Engineer: The target is holo-[acyl-carrier-protein] synthase from Aquificota, and the binder is an antibody Fv, numbered sequentially along each chain.

Target: MRLYTGIDIVENKRIENALKRYGDTFLRKIFTEREIGYCKNKKMMIECFSARFAAKEAFIKAYYQAFGKKLKYKDIEITGKQGEPAEILLHPSFQDRESSLNPENISLSISHEKNYSVAIVIIYL

Starting design: VH: EVQLVESGGGLVQPGGSLRLSCAASGFTFSKYFMNWVRQAPGKGLEWVSYIYPRGTKKYYADSVKGRFTISRDNAKNSLYLQMNSLRAEDTAVYYCARIKRIEPQLLALDHWGQGTLVTVSS VL: DIQLTQSPSSLSASVGDRVTITCQASQDIYSYLNWYQQKPGKAPKLLIYDAKTLQTGVPSRFSGSGSGTDFTFTISSLQPEDIATYYCQQFEISSPSTFGGGTKVEIK

Predicted structure:
């Protein structure tokens, strides 16, 4: 069994500033419509987006380490369900995916505080 | 050749417990997500629960969450549903079903058992 | 929770008629919608998965279309053996599933 890891930390203010400057154009470059719809309904909207950005960055790093392929942000969707851990999904338009990647072999953990969001992803094969 | 055979249904009083089993054959059980669906007499289909191939994650309908537990034993090619705190509205035929996964994230119920009846009545 | 509104709840048609059933999701489910047929006293049978793909062995008179929130199931020429109740289902990994309320199809 081999482990492939990715970690990323995001300053929430950086996301807030990008949203203020570029609006929905910024969001649509990074996030799926389902992610945007979910986070816009949250009281802590900026933290919701920052956590998902960190999670996407962490997964991109782990996926590249495991498979040598660089995912785009919109190839990835981070789930949003009240009361349940966030999970990583591949977008249905992404065709060049590894058929051996088992969802039970992906671990995501997210933490955030007032100023920062951090995510770690482990892929084990 | 794919076969799913449910068992363990019967008559039970409200507040009681019952354990359903599903014996699987004709495929590599440990590679498949597995699922329970129920259908109350004269009513439509209600999704109940599904479980990942290695049993690491489980999902439940809100109507059964906290009362029902899905589990599997891959060495015995068996799926289980432990039902506690049963209510009259749990009266239904319970179907075991195999999940077909279509990459990336679609799930579909491609093979079904014939069902086992659970009746919750005083 | 994702709600599926299936219409109509029942219909009667003549042999050879085109039958159309709709399923509307309360939120975007991409193409993650399946269609099942259930005959009286029998377990359901998968007809269509991923909105439009026929399951192996399913006759070509059955078809599906749609994406996002609006989905359609069609029987191009109704046959006597198609008398059944039809269900849509949304089902995506990492989330709970739901079924539509069903559509009972009869021959008049």
């Amino acid at each position: 069994m081999r482990l492939y890891t990715g970690i990323d930390i995001v300053e929430n203010k950086r996301i807030e500033n990008a949203l203020k400057r570029y609006g929905d154009t910024f969001l649509r470059k990074i996030f799926t419509e389902r992610e945007i719809g979910y986070c816009k309904n949250k009281k802590m909207m900026i933290e919701c987006f920052s956590a998902r950005f960190a999670a996407k960055e962490a997964f991109i790093k782990a996926y590249y380490q495991a498979f040598g392929k660089k995912l785009k942000y919109k190839d990835i969707e981070i789930t949003g369900k009240q009361g349940e851990p966030a999970e990583i999904l591949l977008h249905p338009s992404f065709q060049d995916r590894e058929s051996s990647l088992n969802p039970e072999n992906i671990s995501l953990s997210i933490s955030h505080e007032k100023n920062y969001s951090v995510a770690i992803v482990i892929i084990y094969l | 050749e794919v076969q799913l055979v449910e068992s363990g249904g019967g008559l039970v009083q409200p507040g009681g417990s019952l354990r359903l089993s599903c014996a699987a054959s004709g495929f590599t059980f440990s590679k498949y997500f597995m699922n329970w669906v129920r259908q109350a007499p004269g009513k439509g289909l209600e999704w109940v629960s599904y479980i990942y191939p290695r049993g690491t994650k489980k999902y439940y309908a809100d109507s059964v969450k906290g009362r029902f537990t899905i589990s599997r034993d891959n060495a015995k090619n068996s799926l289980y549903l432990q039902m506690n705190s049963l209510r009259a509205e749990d009266t239904a035929v319970y179907y075991c079903a195999r999940i077909k996964r279509i990459e990336p994230q679609l799930l579909a119920l491609d093979h079904w058992g014939q069902g086992t009846l659970v009746t919750v009545s005083s | 929770d994702i709600q599926l509104t299936q219409s109509p709840s029942s219909l009667s048609a003549s042999v050879g008629d085109r039958v159309t059933i709709t399923c509307q999701a309360s939120q975007d489910i991409y193409s993650y919608l399946n269609w099942y047929q259930q005959k009286p006293g029998k377990a359901p049978k998968l007809l269509i998965y991923d909105a439009k793909t026929l399951q192996t062995g399913v006759p070509s008179r059955f078809s599906g279309s749609g994406s996002g929130t609006d989905f359609t199931f069609t029987i191009s020429s109704l046959q006597p053996e198609d008398i059944a109740t039809y269900y849509c289902q949304q089902f995506e990994i990492s989330s709970p599933s739901t079924f539509g309320g069903g559509t009972k199809v009869e021959i008049k």

How does it sit?

Analyst: Every structure and outcome here is a prediction, with no measured affinity behind it. Heavy CDR-H2 meets the target's strand residue Glu87 and its loop at Pro103 and Glu104, while CDR-H3 lies against Leu89, Leu90 and Pro92. The light chain reaches the target's helix residue Arg34, along with Glu77 and Glu87. I'll call binder residues heavy or light; all others are the target's.

Engineer: What does heavy Q105D do in CDR-H3?

Analyst: It ranks worse than the start. Heavy Gln105 rests against Leu89, whereas the aspartate candidate has no reliable pose. A short, negative side chain probably suits neither that leucine nor the acidic surface nearby.

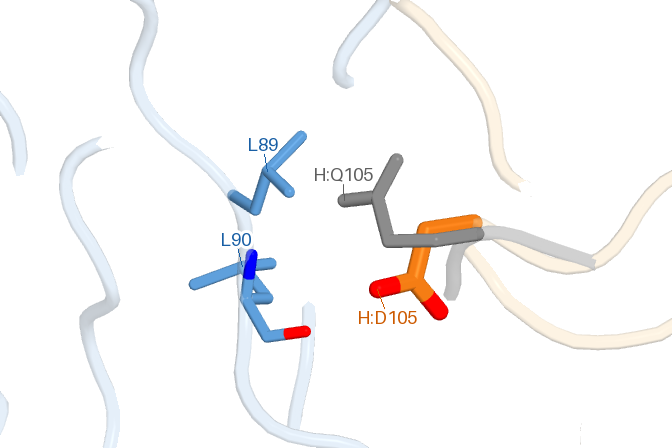
Heavy Q105D, overlaid on the earlier pose by target Leu89 and Leu90, with the old side chain gray, the new orange and target residues blue. Each close-up shows one of several predicted models, with close polar atoms joined by dashes; the text follows the consensus of the predictions, so the two can differ.

Engineer: And heavy R54K + light S94T?

Analyst: The ranking is about level, so the start remains the current lead. Heavy Lys54 keeps the arginine's packing and backbone hydrogen bond with Glu104, but drops its bonds to Asn105 and the Glu104 backbone. Light Thr94 trades serine's hydrogen bond to Glu87 for packing on Glu87 and Leu89. These conservative changes may be tolerated, or may offset each other.

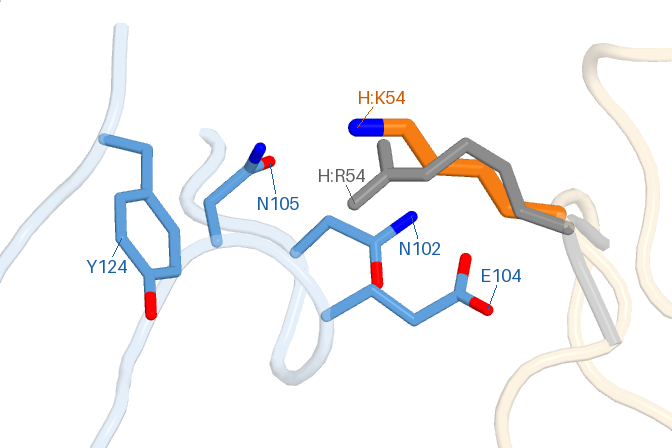
Heavy R54K with target Asn102, Glu104, Asn105 and Tyr124.

Engineer: How about heavy T56I + heavy Q105L + light I29V?

Analyst: That candidate ranks far worse, and its placement is uncertain. Heavy Thr56 hydrogen-bonds to Glu104 with a hydroxyl that isoleucine lacks. Heavy Leu105 removes a polar group beside Leu89, while light Ile29 only grazes Arg34 to begin with. Lost polarity could matter, but no edit is isolated.

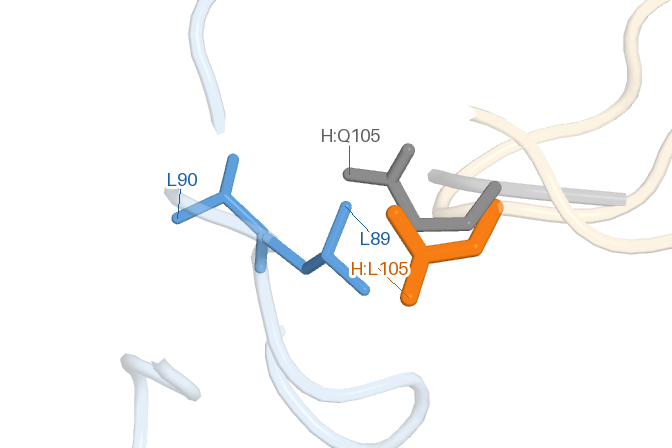
Heavy Q105L, overlaid on the earlier pose by target Leu89 and Leu90.

Engineer: What comes of heavy Y52N + light E92M?

Analyst: This pair ranks far worse, with no dependable pose. Asparagine removes the heavy Tyr52 ring lying against Pro103 and Glu104. Methionine relieves light Glu92's closeness to the like-charged Glu77, but cannot keep its salt bridge with Arg34. Either loss might be responsible.

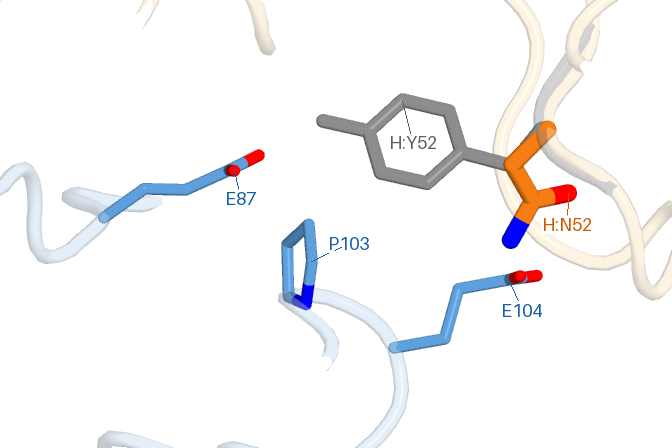
Heavy Y52N, overlaid on the earlier pose by target Glu87, Pro103 and Glu104.

Engineer: What about light D28Y + light Y32W, both in CDR-L1?

Analyst: Together they rank far worse. Light Asp28 touches Arg34 and hydrogen-bonds to it through the backbone, and light Tyr32 rests on Pro92. The candidate has no convincing pose, so crowding by the larger rings, or losing a negative charge near Arg34, is only a guess.

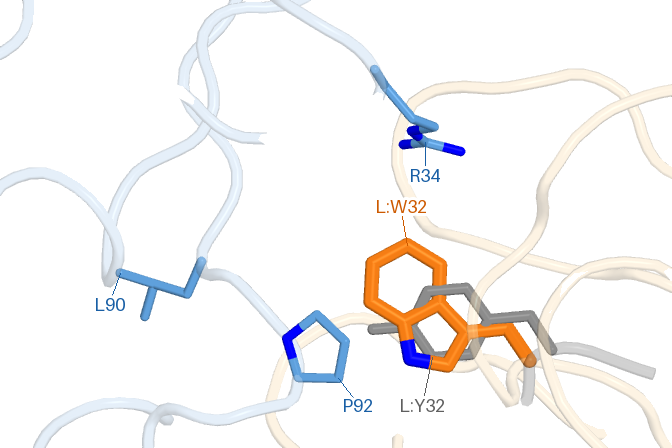
Light Y32W with target Arg34, Leu90 and Pro92.

Engineer: How does heavy Q105R fare?

Analyst: It ranks better and becomes the current lead. Heavy Arg105 retains glutamine's contact with Leu89, adding a salt bridge with Glu77 and a hydrogen bond to the Leu90 backbone. Its long stem can lie against the leucine while its charged tip reaches polar partners. That apparently outweighs the proximity of positive Arg34 and some lost packing by heavy Pro104 and light Tyr30.

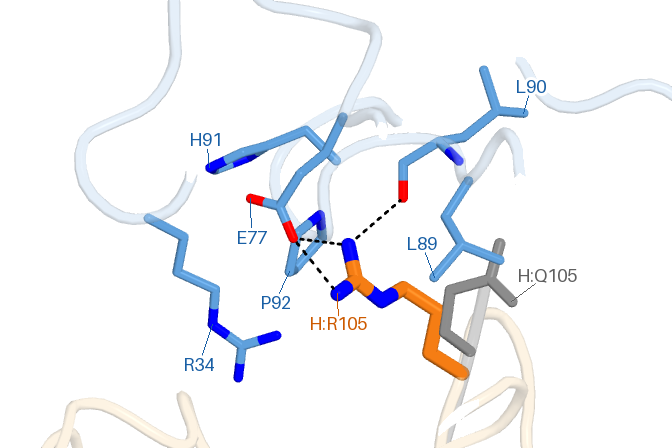
Heavy Q105R with target Arg34, Glu77, Leu89, Leu90, His91 and Pro92.

Engineer: And heavy Y52R + heavy P53V + light S97A?

Analyst: The candidate ranks better, and all three edits carry forward. In the preceding lead, heavy Tyr52 hydrogen-bonds to Glu87 and touches Glu104; arginine forms salt bridges with both. Heavy Phe33 gains packing on Glu104 and heavy Arg101 a hydrogen bond to Asn102, though heavy Arg54 gives up several contacts. Heavy position 53 hardly meets the target either way, and light position 97 has no lasting contact. The arginine is the likeliest contributor, but these edits come together.

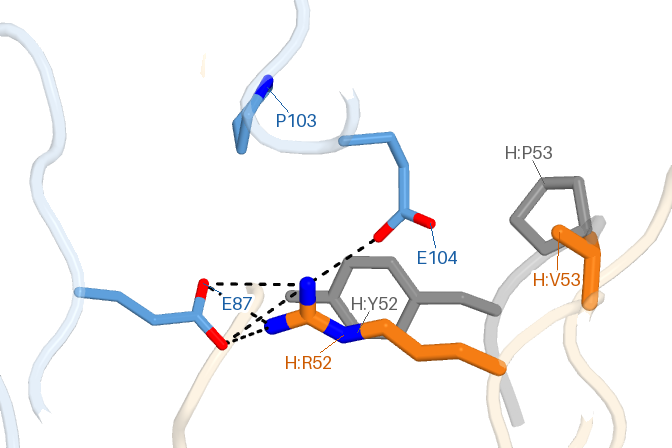
Heavy Y52R and P53V with target Glu87, Pro103 and Glu104.

Engineer: What happens with heavy R52Y alone?

Analyst: Restoring tyrosine ranks worse. It still lies against Glu104, but both salt bridges go, as do the new heavy Phe33 and Arg101 contacts. Backbone hydrogen bonds from heavy Val53 and Arg54 to Glu104 do not appear to compensate. This isolates the arginine's benefit, plausibly its positive charge between the glutamates, and it stays.

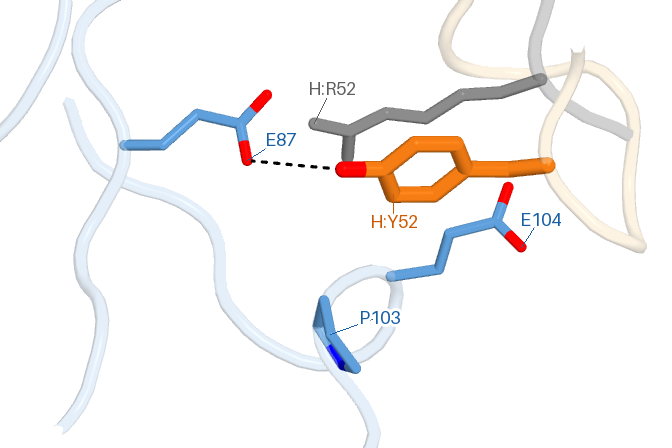
Heavy R52Y with target Glu87, Pro103 and Glu104.

Engineer: How about heavy V53I + heavy R105K + light S94D?

Analyst: Against the current lead it ranks far worse, and no pose can be trusted. Isoleucine enlarges heavy Val53, which only brushes Glu104. Lysine keeps heavy Arg105's charge but may not reach both Glu77 and the Leu90 backbone. Aspartate puts a negative charge where light Ser94 hydrogen-bonds to Glu87. Repulsion there is plausible, though the blame cannot be assigned.

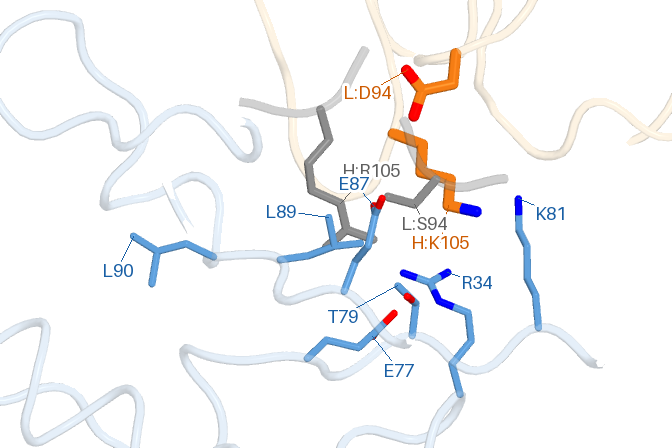
Heavy R105K and light S94D with target Arg34, Glu77, Thr79, Lys81, Glu87, Leu89 and Leu90.

Engineer: What does light Y30W do?

Analyst: This single edit ranks far worse. Light Tyr30 nestles among Arg34, Glu77, His91 and Pro92, hydrogen-bonding to Glu77 and His91. With tryptophan the pose becomes uncertain, which suggests the site needs tyrosine's size, its hydroxyl, or both.

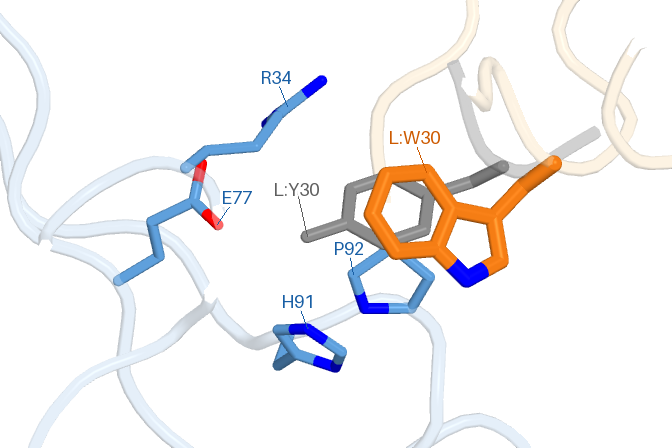
Light Y30W with target Arg34, Glu77, His91 and Pro92.

Engineer: And heavy Y59W + heavy E103G?

Analyst: They rank better, giving a new current lead. Heavy Trp59 exchanges tyrosine's hydrogen bond to Glu87 for packing on the loop residues Glu84 and Pro85, and light Pro96 now touches Glu84 too. Heavy Gly103 loses glutamate's hydrogen bond to Ser100, and heavy Arg52 loses its bridge to Glu104. A broad ring against the loop may help, as may removing negative charge near an acidic surface; the two effects cannot be separated.

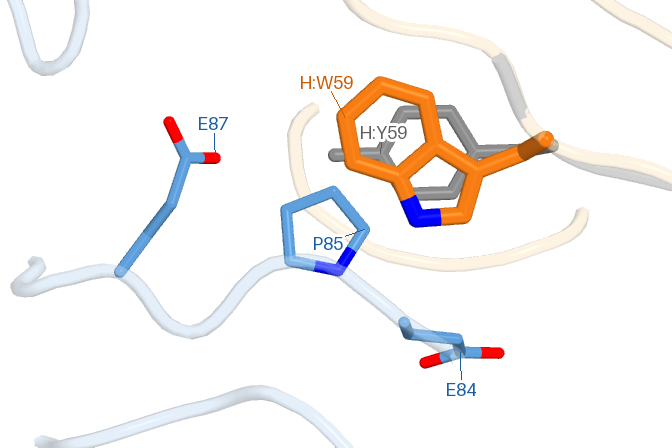
Heavy Y59W with target Glu84, Pro85 and Glu87.

Engineer: What about light I93E in CDR-L3?

Analyst: It ranks far worse. Light Ile93 sits against Leu89 and Pro103, and the glutamate candidate has no settled pose. A charged group probably fits poorly between those nonpolar side chains.

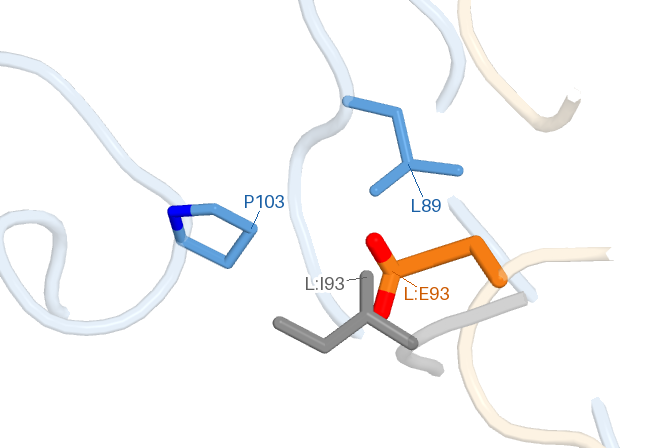
Light I93E with target Leu89 and Pro103.

Engineer: How does heavy R101L + heavy R105Q compare?

Analyst: That combination ranks far worse. Heavy Leu101 loses arginine's hydrogen bond to Asn102 and finds no steady partner. Heavy Gln105 keeps the Leu89 and Leu90 contacts but not the Glu77 salt bridge. Light Ile93 also leaves Leu89, and light Pro96 leaves Glu84, although heavy Arg52 regains its Glu104 bridge. The result fits arginine's earlier advantage at heavy position 105, but both edits may contribute.

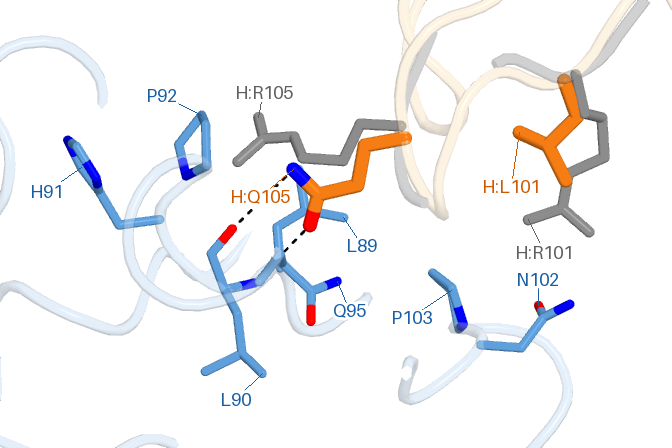
Heavy R105Q and R101L with target Leu89, Leu90, His91, Pro92, Gln95, Asn102 and Pro103.

Engineer: And light S94R?

Analyst: The candidate ranks far worse. Light Ser94 touches and hydrogen-bonds to Glu87; arginine forms a salt bridge there, packs on Leu89 and bonds to the Pro103 backbone. However, heavy Arg52 switches its bridge from Glu87 to Glu104, and heavy Trp59 loses Glu84 and Pro85. The larger side chain seems to compete for Glu87 and displace useful neighbors.

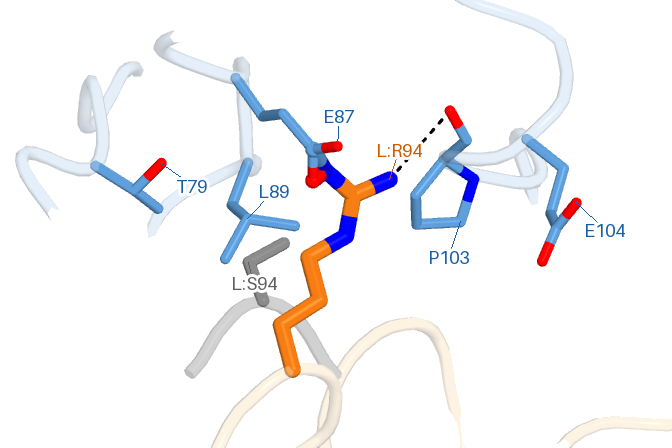
Light S94R with target Thr79, Glu87, Leu89, Pro103 and Glu104.

Engineer: Which design is best overall?

Analyst: The one with heavy Y52R + heavy P53V + heavy Y59W + heavy E103G + heavy Q105R + light S97A. It ranks far better than the start, and its interface is predicted with confidence.

Final design: VH: EVQLVESGGGLVQPGGSLRLSCAASGFTFSKYFMNWVRQAPGKGLEWVSYIRVRGTKKWYADSVKGRFTISRDNAKNSLYLQMNSLRAEDTAVYYCARIKRIGPRLLALDHWGQGTLVTVSS VL: DIQLTQSPSSLSASVGDRVTITCQASQDIYSYLNWYQQKPGKAPKLLIYDAKTLQTGVPSRFSGSGSGTDFTFTISSLQPEDIATYYCQQFEISSPATFGGGTKVEIK

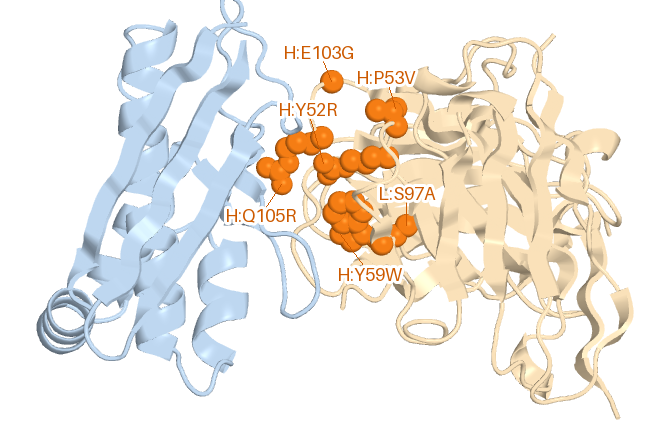
The whole final complex, with the target pale blue, the binder pale orange and side chains differing from the start as orange spheres.

Engineer: So what does this target want from a binder?

Analyst: The predictions favor well-placed positive charges facing its glutamates: heavy Arg105 at Glu77, heavy Arg52 and Lys57 at Glu87, and heavy Arg54 at Glu104, where lysine may also serve. Light Glu92 pairs with Arg34, and heavy Arg101 hydrogen-bonds to Asn102. Around these, they favor tyrosine at light position 30, nonpolar isoleucine at light position 93, and a small hydroxyl side chain at light position 94. Tryptophan at heavy position 59 covers Glu84 and Pro85, though its benefit is seen only alongside heavy Gly103.

They argue against acidic side chains beside Leu89, bulkier rings in CDR-L1, and an added arginine that competes for Glu87 at its neighbors' expense.